The target is antibiotic biosynthesis monooxygenase from Hyphomicrobiales.

Target sequence: MSKLVVLGTIEAVAGHSGQLIPLLKAHRARCLRDERGTLSFDIMTSNDDDAKIYIHEVYQDAAAFELHLNSPSIKQWREETAGLVAKVLVQKATPVE

Starting binder: SDIEAIIRLAEQALKDAEDLPEENRRAIRDALRAARRLRGLRGAAVKREVSLIQSLLESLSKAIKEETFQTYFGQIEVLARRVKAAQ

Predicted starting complex, target first:
């Protein structure tokens, strides 16, 4: 099974990106601590739009990503960020090696 | 408010759904219409309308598997639960 890359773009509701960053960092910490198949989880802010956050995640395989989507951490993340997110894009990719 | 956040997320989901089948787009539109009705409701009517929204989201989550839409529906479900609990 090949690794799965997930590319995320989160647009915060205006003025709320500062609230999202600490919550996303805590979510990252939980995922990297608790999910063996979550190999990396990078969080980036856009240089062009201070409402945008970019996420680059690497999973051991598609099954690892499925476990992540059903994790207690993703549920906590959704609870904590409800109302702070204006737009989302989630894209899946396969690494070229 | 949580109601306005629900409306904004449903509007964004519909906007992002332009390439989805009309059946799916119609279902998102139904959820948006239900969300807009929340503005004019109080008490028990809010609880009933939230239950309708939750049912529509459950159907949408089964019909549209793309993670972008699952994220919108999950966010709306959390907010809808909060609106119901506040009554």
């Amino acid at each position: 099974m090949s690794k799965l890359v997930v590319l995320g773009t989160i647009e915060a509701v205006a003025g709320h990106s500062g609230q999202l960053i600490p919550l996303l960092k805590a979510h990252r910490a939980r995922c990297l601590r608790d999910e063996r198949g979550t190999l990396s989880f990078d969080i980036m802010t856009s240089n062009d739009d201070d409402a945008k956050i970019y996420i680059h995640e690497v999973y051991q395989d598609a099954a690892a990503f499925e476990l992540h989507l059903n994790s207690p951490s993703i549920k906590q993340w959704r609870e904590e960020t409800a109302g702070l997110v204006a737009k989302v894009l989630v894209q899946k990719a396969t690494p070229v090696e | 408010s949580d109601i306005e956040a629900i409306i904004r997320l449903a509007e964004q989901a519909l906007k992002d759904a332009e390439d989805l089948p009309e059946e799916n787009r119609r279902a998102i539109r139904d959820a948006l219409r239900a969300a807009r009705r929340l503005r004019g409701l109080r008490g028990a009517a809010v609880k009933r309308e939230v239950s309708l929204i939750q049912s529509l989201l459950e159907s949408l989550s089964k019909a549209i598997k793309e993670e972008t839409f699952q994220t919108y529906f999950g966010q709306i479900e959390v907010l809808a639960r909060r609106v119901k609990a506040a009554q």

Every structure and outcome here is computed, and none has been confirmed by experiment.

The first candidate makes Leu79Tyr and Arg81Lys in the starting binder, our initial reference. In binder helix 4, Leu79 rests against target Ala82 and Gly83, and Arg81 forms a salt bridge with target Glu79. Could you say whether this pair is favourable for predicted binding?

Prediction: No, strongly unfavourable. The binder has no reliable placement. Tyrosine may be too bulky against the target helix, or lysine may reach the acid poorly.

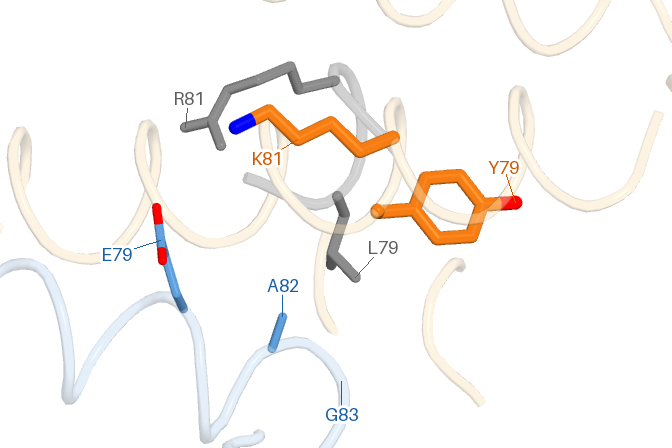
Leu79Tyr and Arg81Lys by target Glu79, Ala82 and Gly83, with old side chains gray, new ones orange and target residues blue. Dashes in these pictures mark polar contacts in a single prediction; the text follows the consensus of the predictions, so the two can differ.

Gly40Ser in binder helix 2 and Ser51Asp in helix 3 replace residues with no lasting hold on the target. What do they do to predicted affinity?

Prediction: They raise it, and this candidate becomes the reference. Neither new residue engages the target, so contacts do not explain the gain.

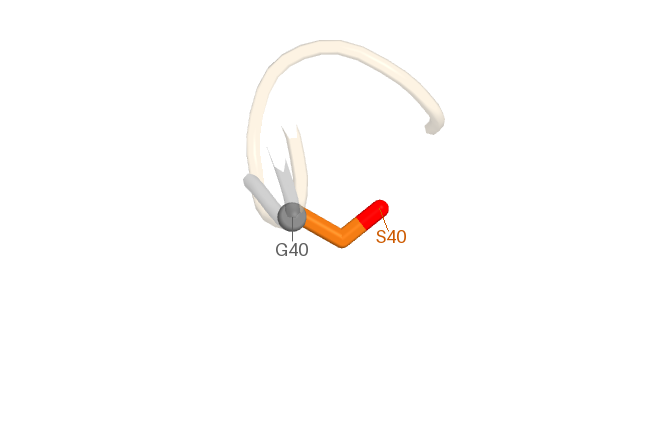
Gly40Ser, with no target residue near enough to draw.

Next come Gln12Glu and Arg81Lys. Gln12, in binder helix 1, lies against target Lys87, while Arg81 pairs with target Glu79. Does this candidate lose predicted affinity?

Prediction: Yes, and the reference stands. Glu12 makes a salt bridge to target Lys87, but Lys81 lets go of target Glu79, as does binder Arg82's salt bridge. The new charge pair may not repay those losses.

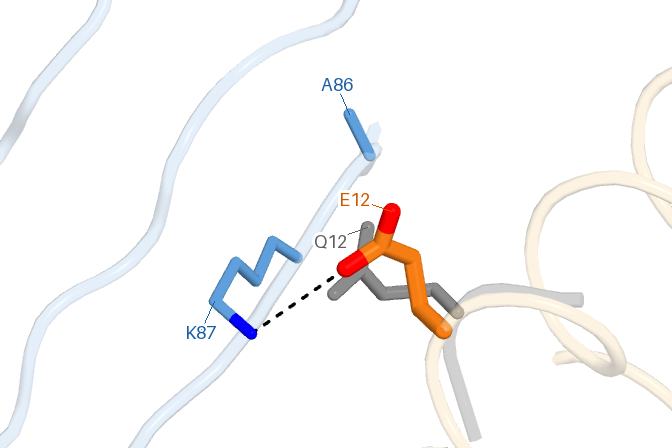
Gln12Glu beside target Ala86 and Lys87.

In helix 4, binder Glu67 touches target Phe65, Leu69 and Val90, and binder Gln75 hydrogen-bonds to target Thr81. Do Glu67Val and Gln75Lys hurt modelled binding?

Prediction: Yes, badly. No dependable complex emerges. Branched valine may fit the helix poorly, or lysine may bring charge to an unsuitable spot; the pair cannot be separated.

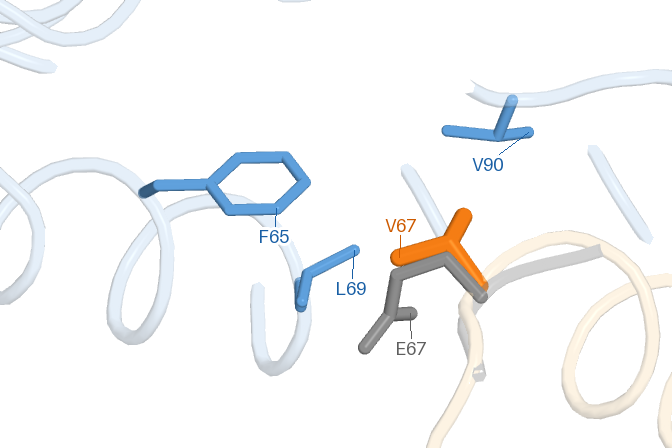
Glu67Val laid onto the reference's pose, near target Phe65, Leu69 and Val90.

Gln75Trp replaces that hydrogen-bonding partner of target Thr81, and Val78Tyr replaces a helix 4 residue nestled against target Arg78, Glu79 and Ala82. Is predicted binding lower or higher?

Prediction: Neither, so the reference is kept. Trp75 spreads over target Arg78, Thr81, Ala82, Val85 and Val88, hydrogen-bonding to Thr81 and the Arg78 backbone. Tyr78 loses target Arg78, however, and binder residues 79, 81 and 82 give up contacts. Gains and losses seem to cancel.

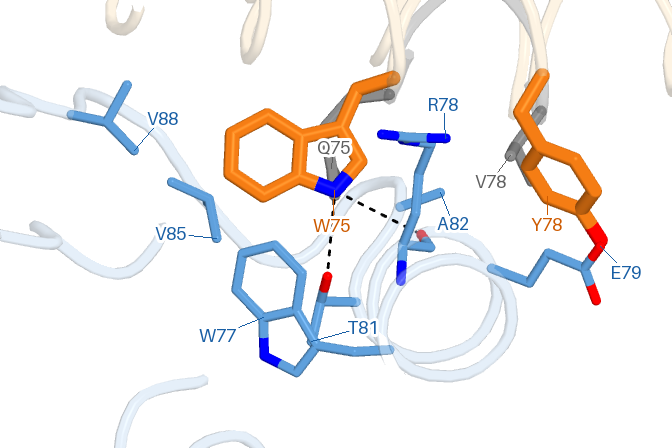
Gln75Trp and Val78Tyr by target Arg78, Glu79, Thr81, Ala82, Val85 and Val88.

Ala5Met alters a helix 1 residue that only grazes target Gly83, and Gln75Val alters the partner of target Thr81. Is there any predicted benefit?

Prediction: None; the pair is a serious liability, leaving the binder's position uncertain. Valine cannot make the side-chain hydrogen bond, and methionine might crowd the target, but either explanation is a guess.

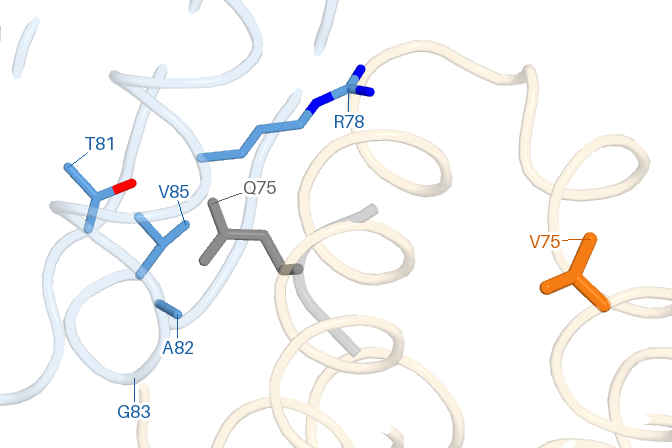
Gln75Val laid onto the reference's pose, near target Thr81, Ala82, Gly83 and Val85.

Binder Asp16, in helix 1, forms a salt bridge with target Lys87, as binder Arg81 does with target Glu79. Would you call Asp16Glu with Arg81Ile favourable in the model?

Prediction: No, very unfavourable, with no trustworthy bound arrangement. Glutamate keeps its charge while isoleucine has none. Suspicion falls on position 81, where lysine also accompanied losses, though the longer acid could contribute.

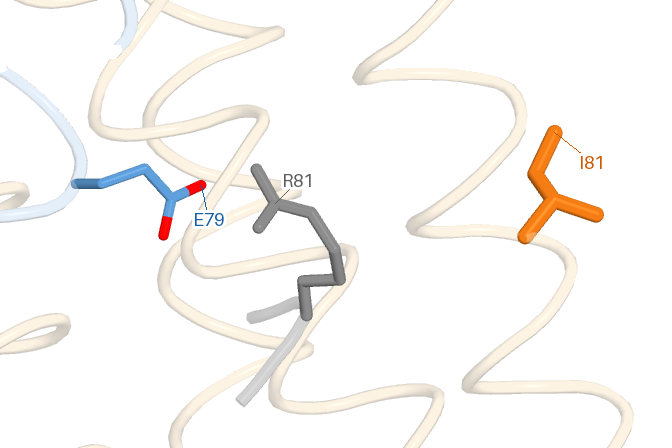
Arg81Ile laid onto the reference's pose, opposite target Glu79.

Arg8Lys changes a helix 1 residue without a stable target contact. Thr68Val changes a helix 4 residue that touches target Val88 and hydrogen-bonds to the target Val90 backbone. What happens to predicted affinity?

Prediction: It holds steady, and neither mutation is kept. Lys8 stays unengaged, while Val68 trades the hydrogen bond for nonpolar contact along target Val88, Leu89 and Val90, plausibly an even exchange. Binder Gln75 switches partners and Arg82 loses its salt bridge.

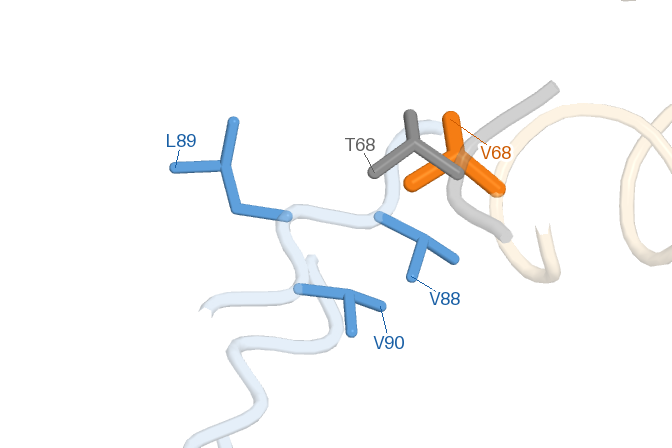
Thr68Val against target Val88, Leu89 and Val90.

Binder Leu9, in helix 1, brushes target Val85 and Ala86, and binder Glu67 meets target Phe65, Leu69 and Val90. Does a candidate with Leu9Pro and Glu67Met lose predicted affinity?

Prediction: Yes, a great deal, and no convincing complex forms. Proline lacks the backbone NH that a helix needs and may disrupt helix 1. Removing the acid at 67 could also matter.

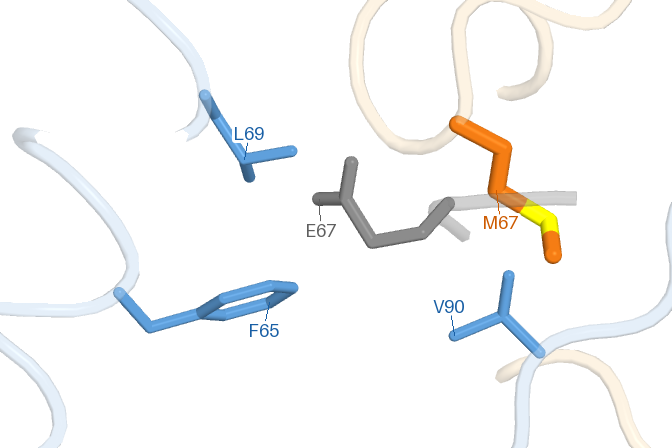
Glu67Met near target Phe65, Leu69 and Val90.

Asp30Lys reverses a helix 2 charge that makes no regular target contact. Thr71Val changes a helix 4 residue lying against target Val88. Do they hurt modelled binding?

Prediction: No, they help, and both enter the reference. Val71 still meets target Val88, and swapping a hydroxyl for a methyl probably suits that nonpolar neighbour. Binder Glu67 gains contact with target Lys92, and binder Gln75 bonds to the target Gly83 backbone. Lys30 stays off the interface, but an indirect contribution is possible.

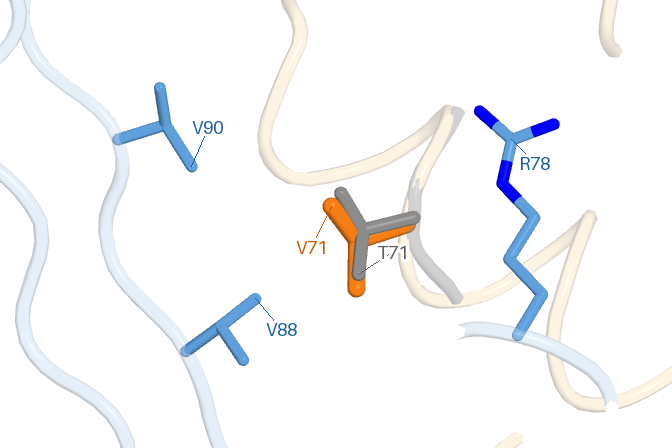
Thr71Val among target Arg78, Val88 and Val90.

Gln12Glu returns, now with Val78Ala. Binder Gln12 touches target Lys87, and binder Val78 sits against target Arg78, Glu79 and Ala82. Is predicted binding lower or higher?

Prediction: Much lower. Glu12 again pairs with target Lys87, but Ala78 reaches only target Glu79, and binder Arg82 shifts from that acid to the target Ala82 backbone. Alanine probably underfills the site, although Gln12Glu has now appeared in both this loss and an earlier one.

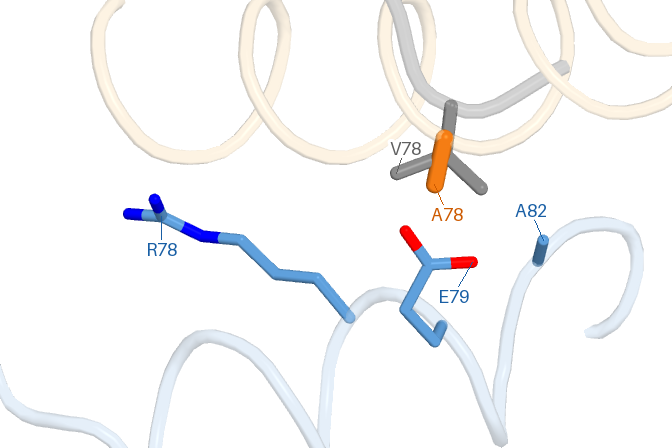
Val78Ala facing target Arg78, Glu79 and Ala82.

Binder Glu67 now touches target Phe65 and Val90 and forms a salt bridge with Lys92. Binder Gln75 bonds to target Thr81 and the Gly83 backbone and touches Val85. Is there any predicted benefit from shortening both, with Glu67Asp and Gln75Asn?

Prediction: Yes, and this becomes the reference. Asp67 keeps the salt bridge and both nonpolar neighbours, while Asn75 gives up the hydrogen bonds and settles against target Ala82. Shorter polar side chains may let the helix seat more comfortably, though neither mutation can claim the gain alone.

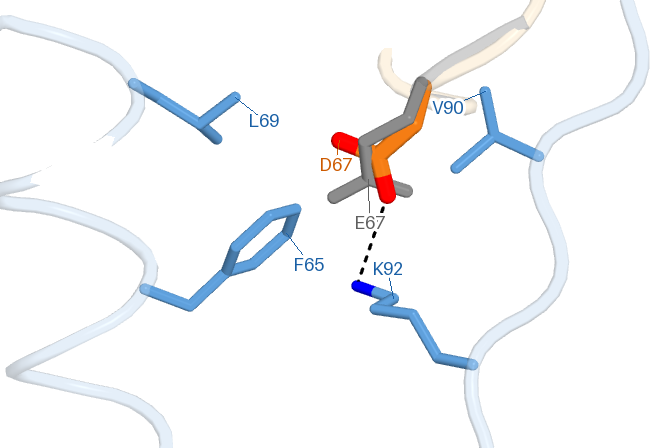
Glu67Asp by target Phe65, Leu69, Val90 and Lys92.

Binder Ala5 skims target Gly83, and binder Val71 rests on target Val88. Could you say whether Ala5Arg with Val71Phe is favourable in the model?

Prediction: No, unfavourable. Arg5 presses against target Gly83 and Phe71 extends to target Val85, but binder Asn75 loses target Ala82. The extra bulk may nudge helix 4 out of place.

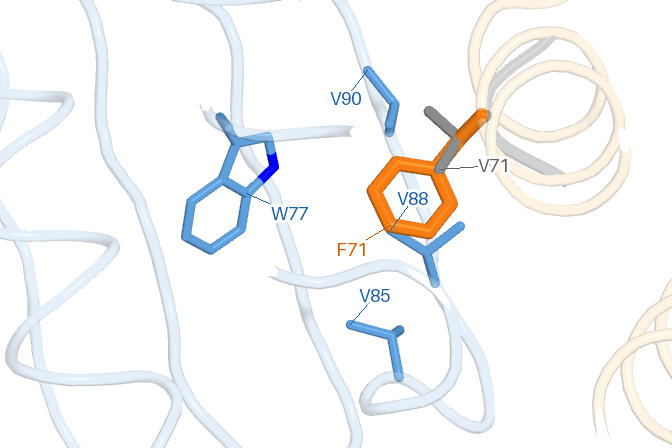
Val71Phe near target Trp77, Val85, Val88 and Val90.

Val71Trp changes the same neighbour of target Val88, and Gly74Asp changes a helix 4 residue just within reach of target Arg78. What do they do to predicted affinity?

Prediction: They lower it, even though Trp71 adds contact with target Trp77 and Asp74 forms a salt bridge with target Arg78. A large ring may fit poorly at 71, or partly burying the aspartate may cost more than it returns.

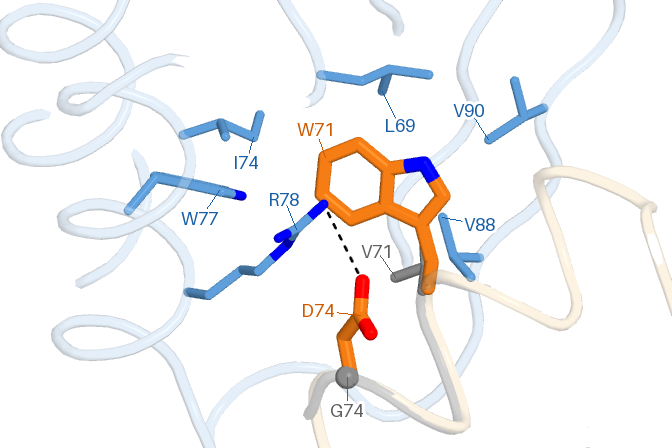
Val71Trp and Gly74Asp near target Trp77, Arg78, Val88 and Val90.

Thr68Val now joins Arg82Gln. Binder Thr68 touches target Val88 and bonds to the Val90 backbone. Binder Arg82, in helix 4, holds target Glu79 by a salt bridge and a backbone hydrogen bond. Does this candidate lose predicted affinity?

Prediction: Yes, heavily, and its placement is unreliable. Thr68Val was tolerated in an earlier background, which points toward the loss of arginine's charge and reach.

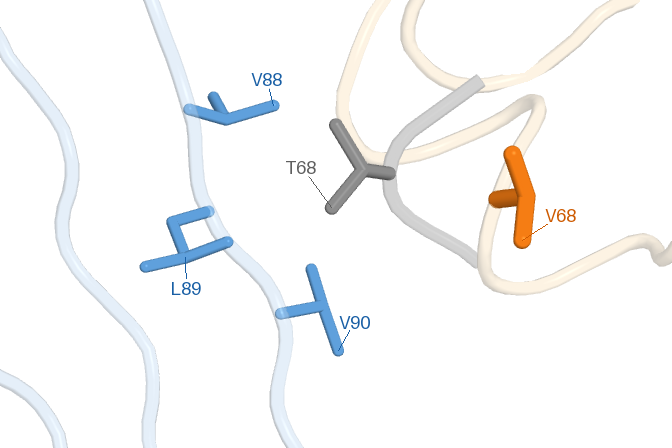
Thr68Val laid onto the reference's pose, along target Val88, Leu89 and Val90.

Binder Arg8 makes only glancing contact with target Val13 and Gly83, whereas binder Arg82 grips target Glu79. Do Arg8Ile and Arg82Tyr hurt modelled binding?

Prediction: Yes, severely; the model finds no clear way to dock the binder. Like glutamine, tyrosine cannot form a salt bridge, which strengthens the case for Arg82 without clearing Ile8.

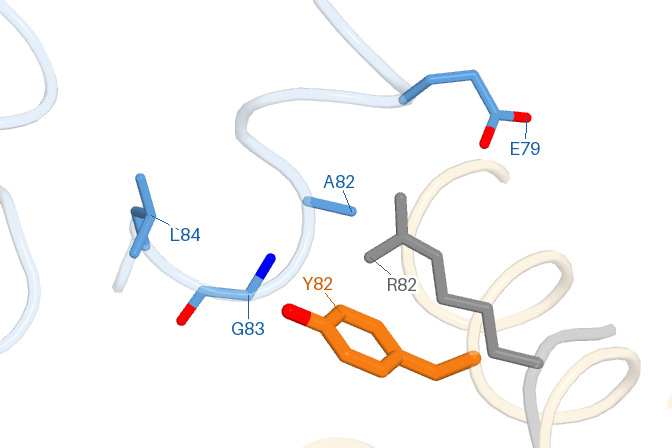
Arg82Tyr laid onto the reference's pose, near target Glu79, Ala82, Gly83 and Leu84.

Val71Phe is now paired with Val78Ile. Binder Val71 touches target Val88, and binder Val78 touches target Arg78, Glu79 and Ala82. Is predicted binding lower or higher?

Prediction: Lower. Ile78 keeps valine's partners, and Phe71 again adds target Val85. Every candidate with a ring at 71 has fallen behind, suggesting that this site prefers something compact.

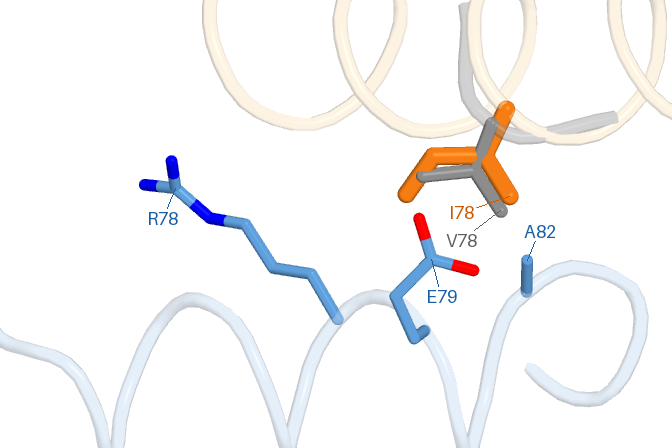
Val78Ile against target Arg78, Glu79 and Ala82.

Thr68Glu replaces the binder residue that touches target Val88 and bonds to the Val90 backbone. Asn75Gln restores glutamine where asparagine meets target Ala82. Is there any predicted benefit?

Prediction: None; this is a major liability. Glu68 keeps a bond to the target Val90 backbone and adds contact with Leu89 and Val90, and Gln75 bonds to target Thr81 and Gly83. Yet binder Arg82 loses its salt bridge. Charge against a nonpolar strand may be costly, and undoing Asn75 may add to the damage.

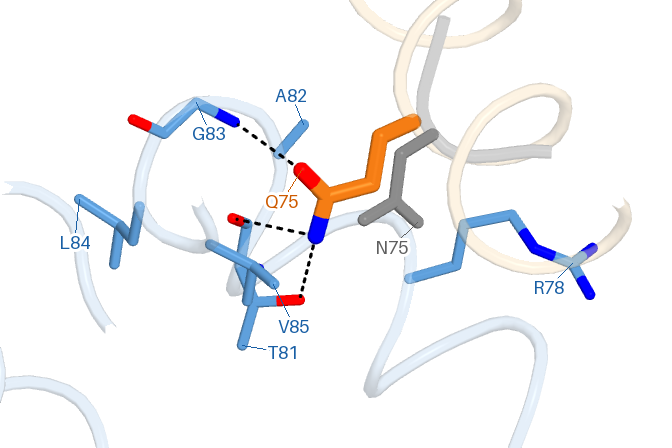
Asn75Gln by target Thr81, Ala82, Gly83 and Val85.

Binder Asp67 lies against target Phe65 and Val90 and pairs with Lys92, and binder Asn75 touches target Ala82. Would you call Asp67Leu with Asn75Met favourable in the model?

Prediction: No, deeply unfavourable, with no credible complex. Valine, methionine and leucine at 67 have all accompanied this result, suggesting that the acid matters, although each came with another mutation.

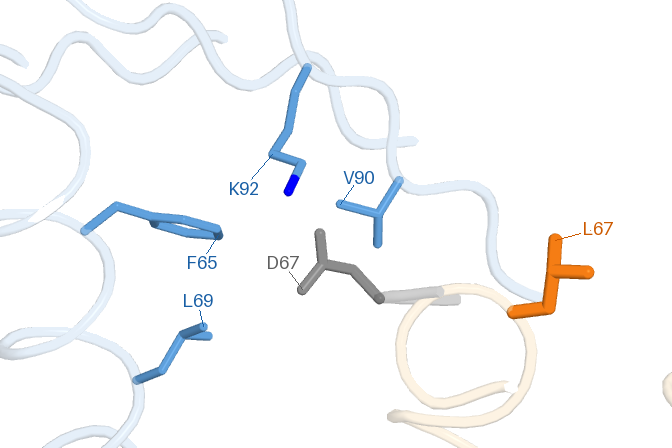
Asp67Leu laid onto the reference's pose, near target Phe65, Leu69, Val90 and Lys92.

The best design overall is therefore the reference carrying Asp30Lys, Gly40Ser, Ser51Asp, Glu67Asp, Thr71Val and Gln75Asn. It is predicted to bind far better than the starting binder, with a confidently modelled interface.

Final binder: SDIEAIIRLAEQALKDAEDLPEENRRAIRKALRAARRLRSLRGAAVKREVDLIQSLLESLSKAIKEDTFQVYFGNIEVLARRVKAAQ

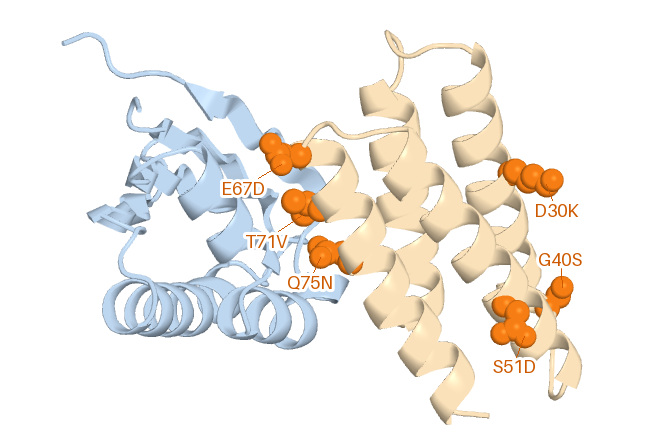
The final complex, with the target pale blue, the binder pale orange and side chains that differ from the start as orange spheres.

For this target, the predictions favour a binder whose helix 4 lies across a strand and a neighbouring helix, with complementary charges at both ends. At one end they favour an acid at binder 67, aspartate in the best design, facing target Lys92. At the other they favour arginines at binder 81 and 82 facing target Glu79. From helix 1, Gln12 and Asp16 meet target Lys87.

In between, the predictions favour a close fit. Binder Thr68 and Tyr72 hydrogen-bond to the backbone of target Val90 and Val88 respectively, and compact Val71 covers target Val88. Small, polar Asn75 and nonpolar Val78 and Leu79 gather around target Ala82.

The changes to avoid are nonpolar residues at binder 67, glutamate at 12 or 68, aromatic rings at 71, alanine at 78, replacement of Arg81 or Arg82, and proline within helix 1. Because mutations came in pairs, these preferences are inferences. Added contacts, even salt bridges, often come with no predicted gain, so the predictions favour modest changes that preserve the existing fit.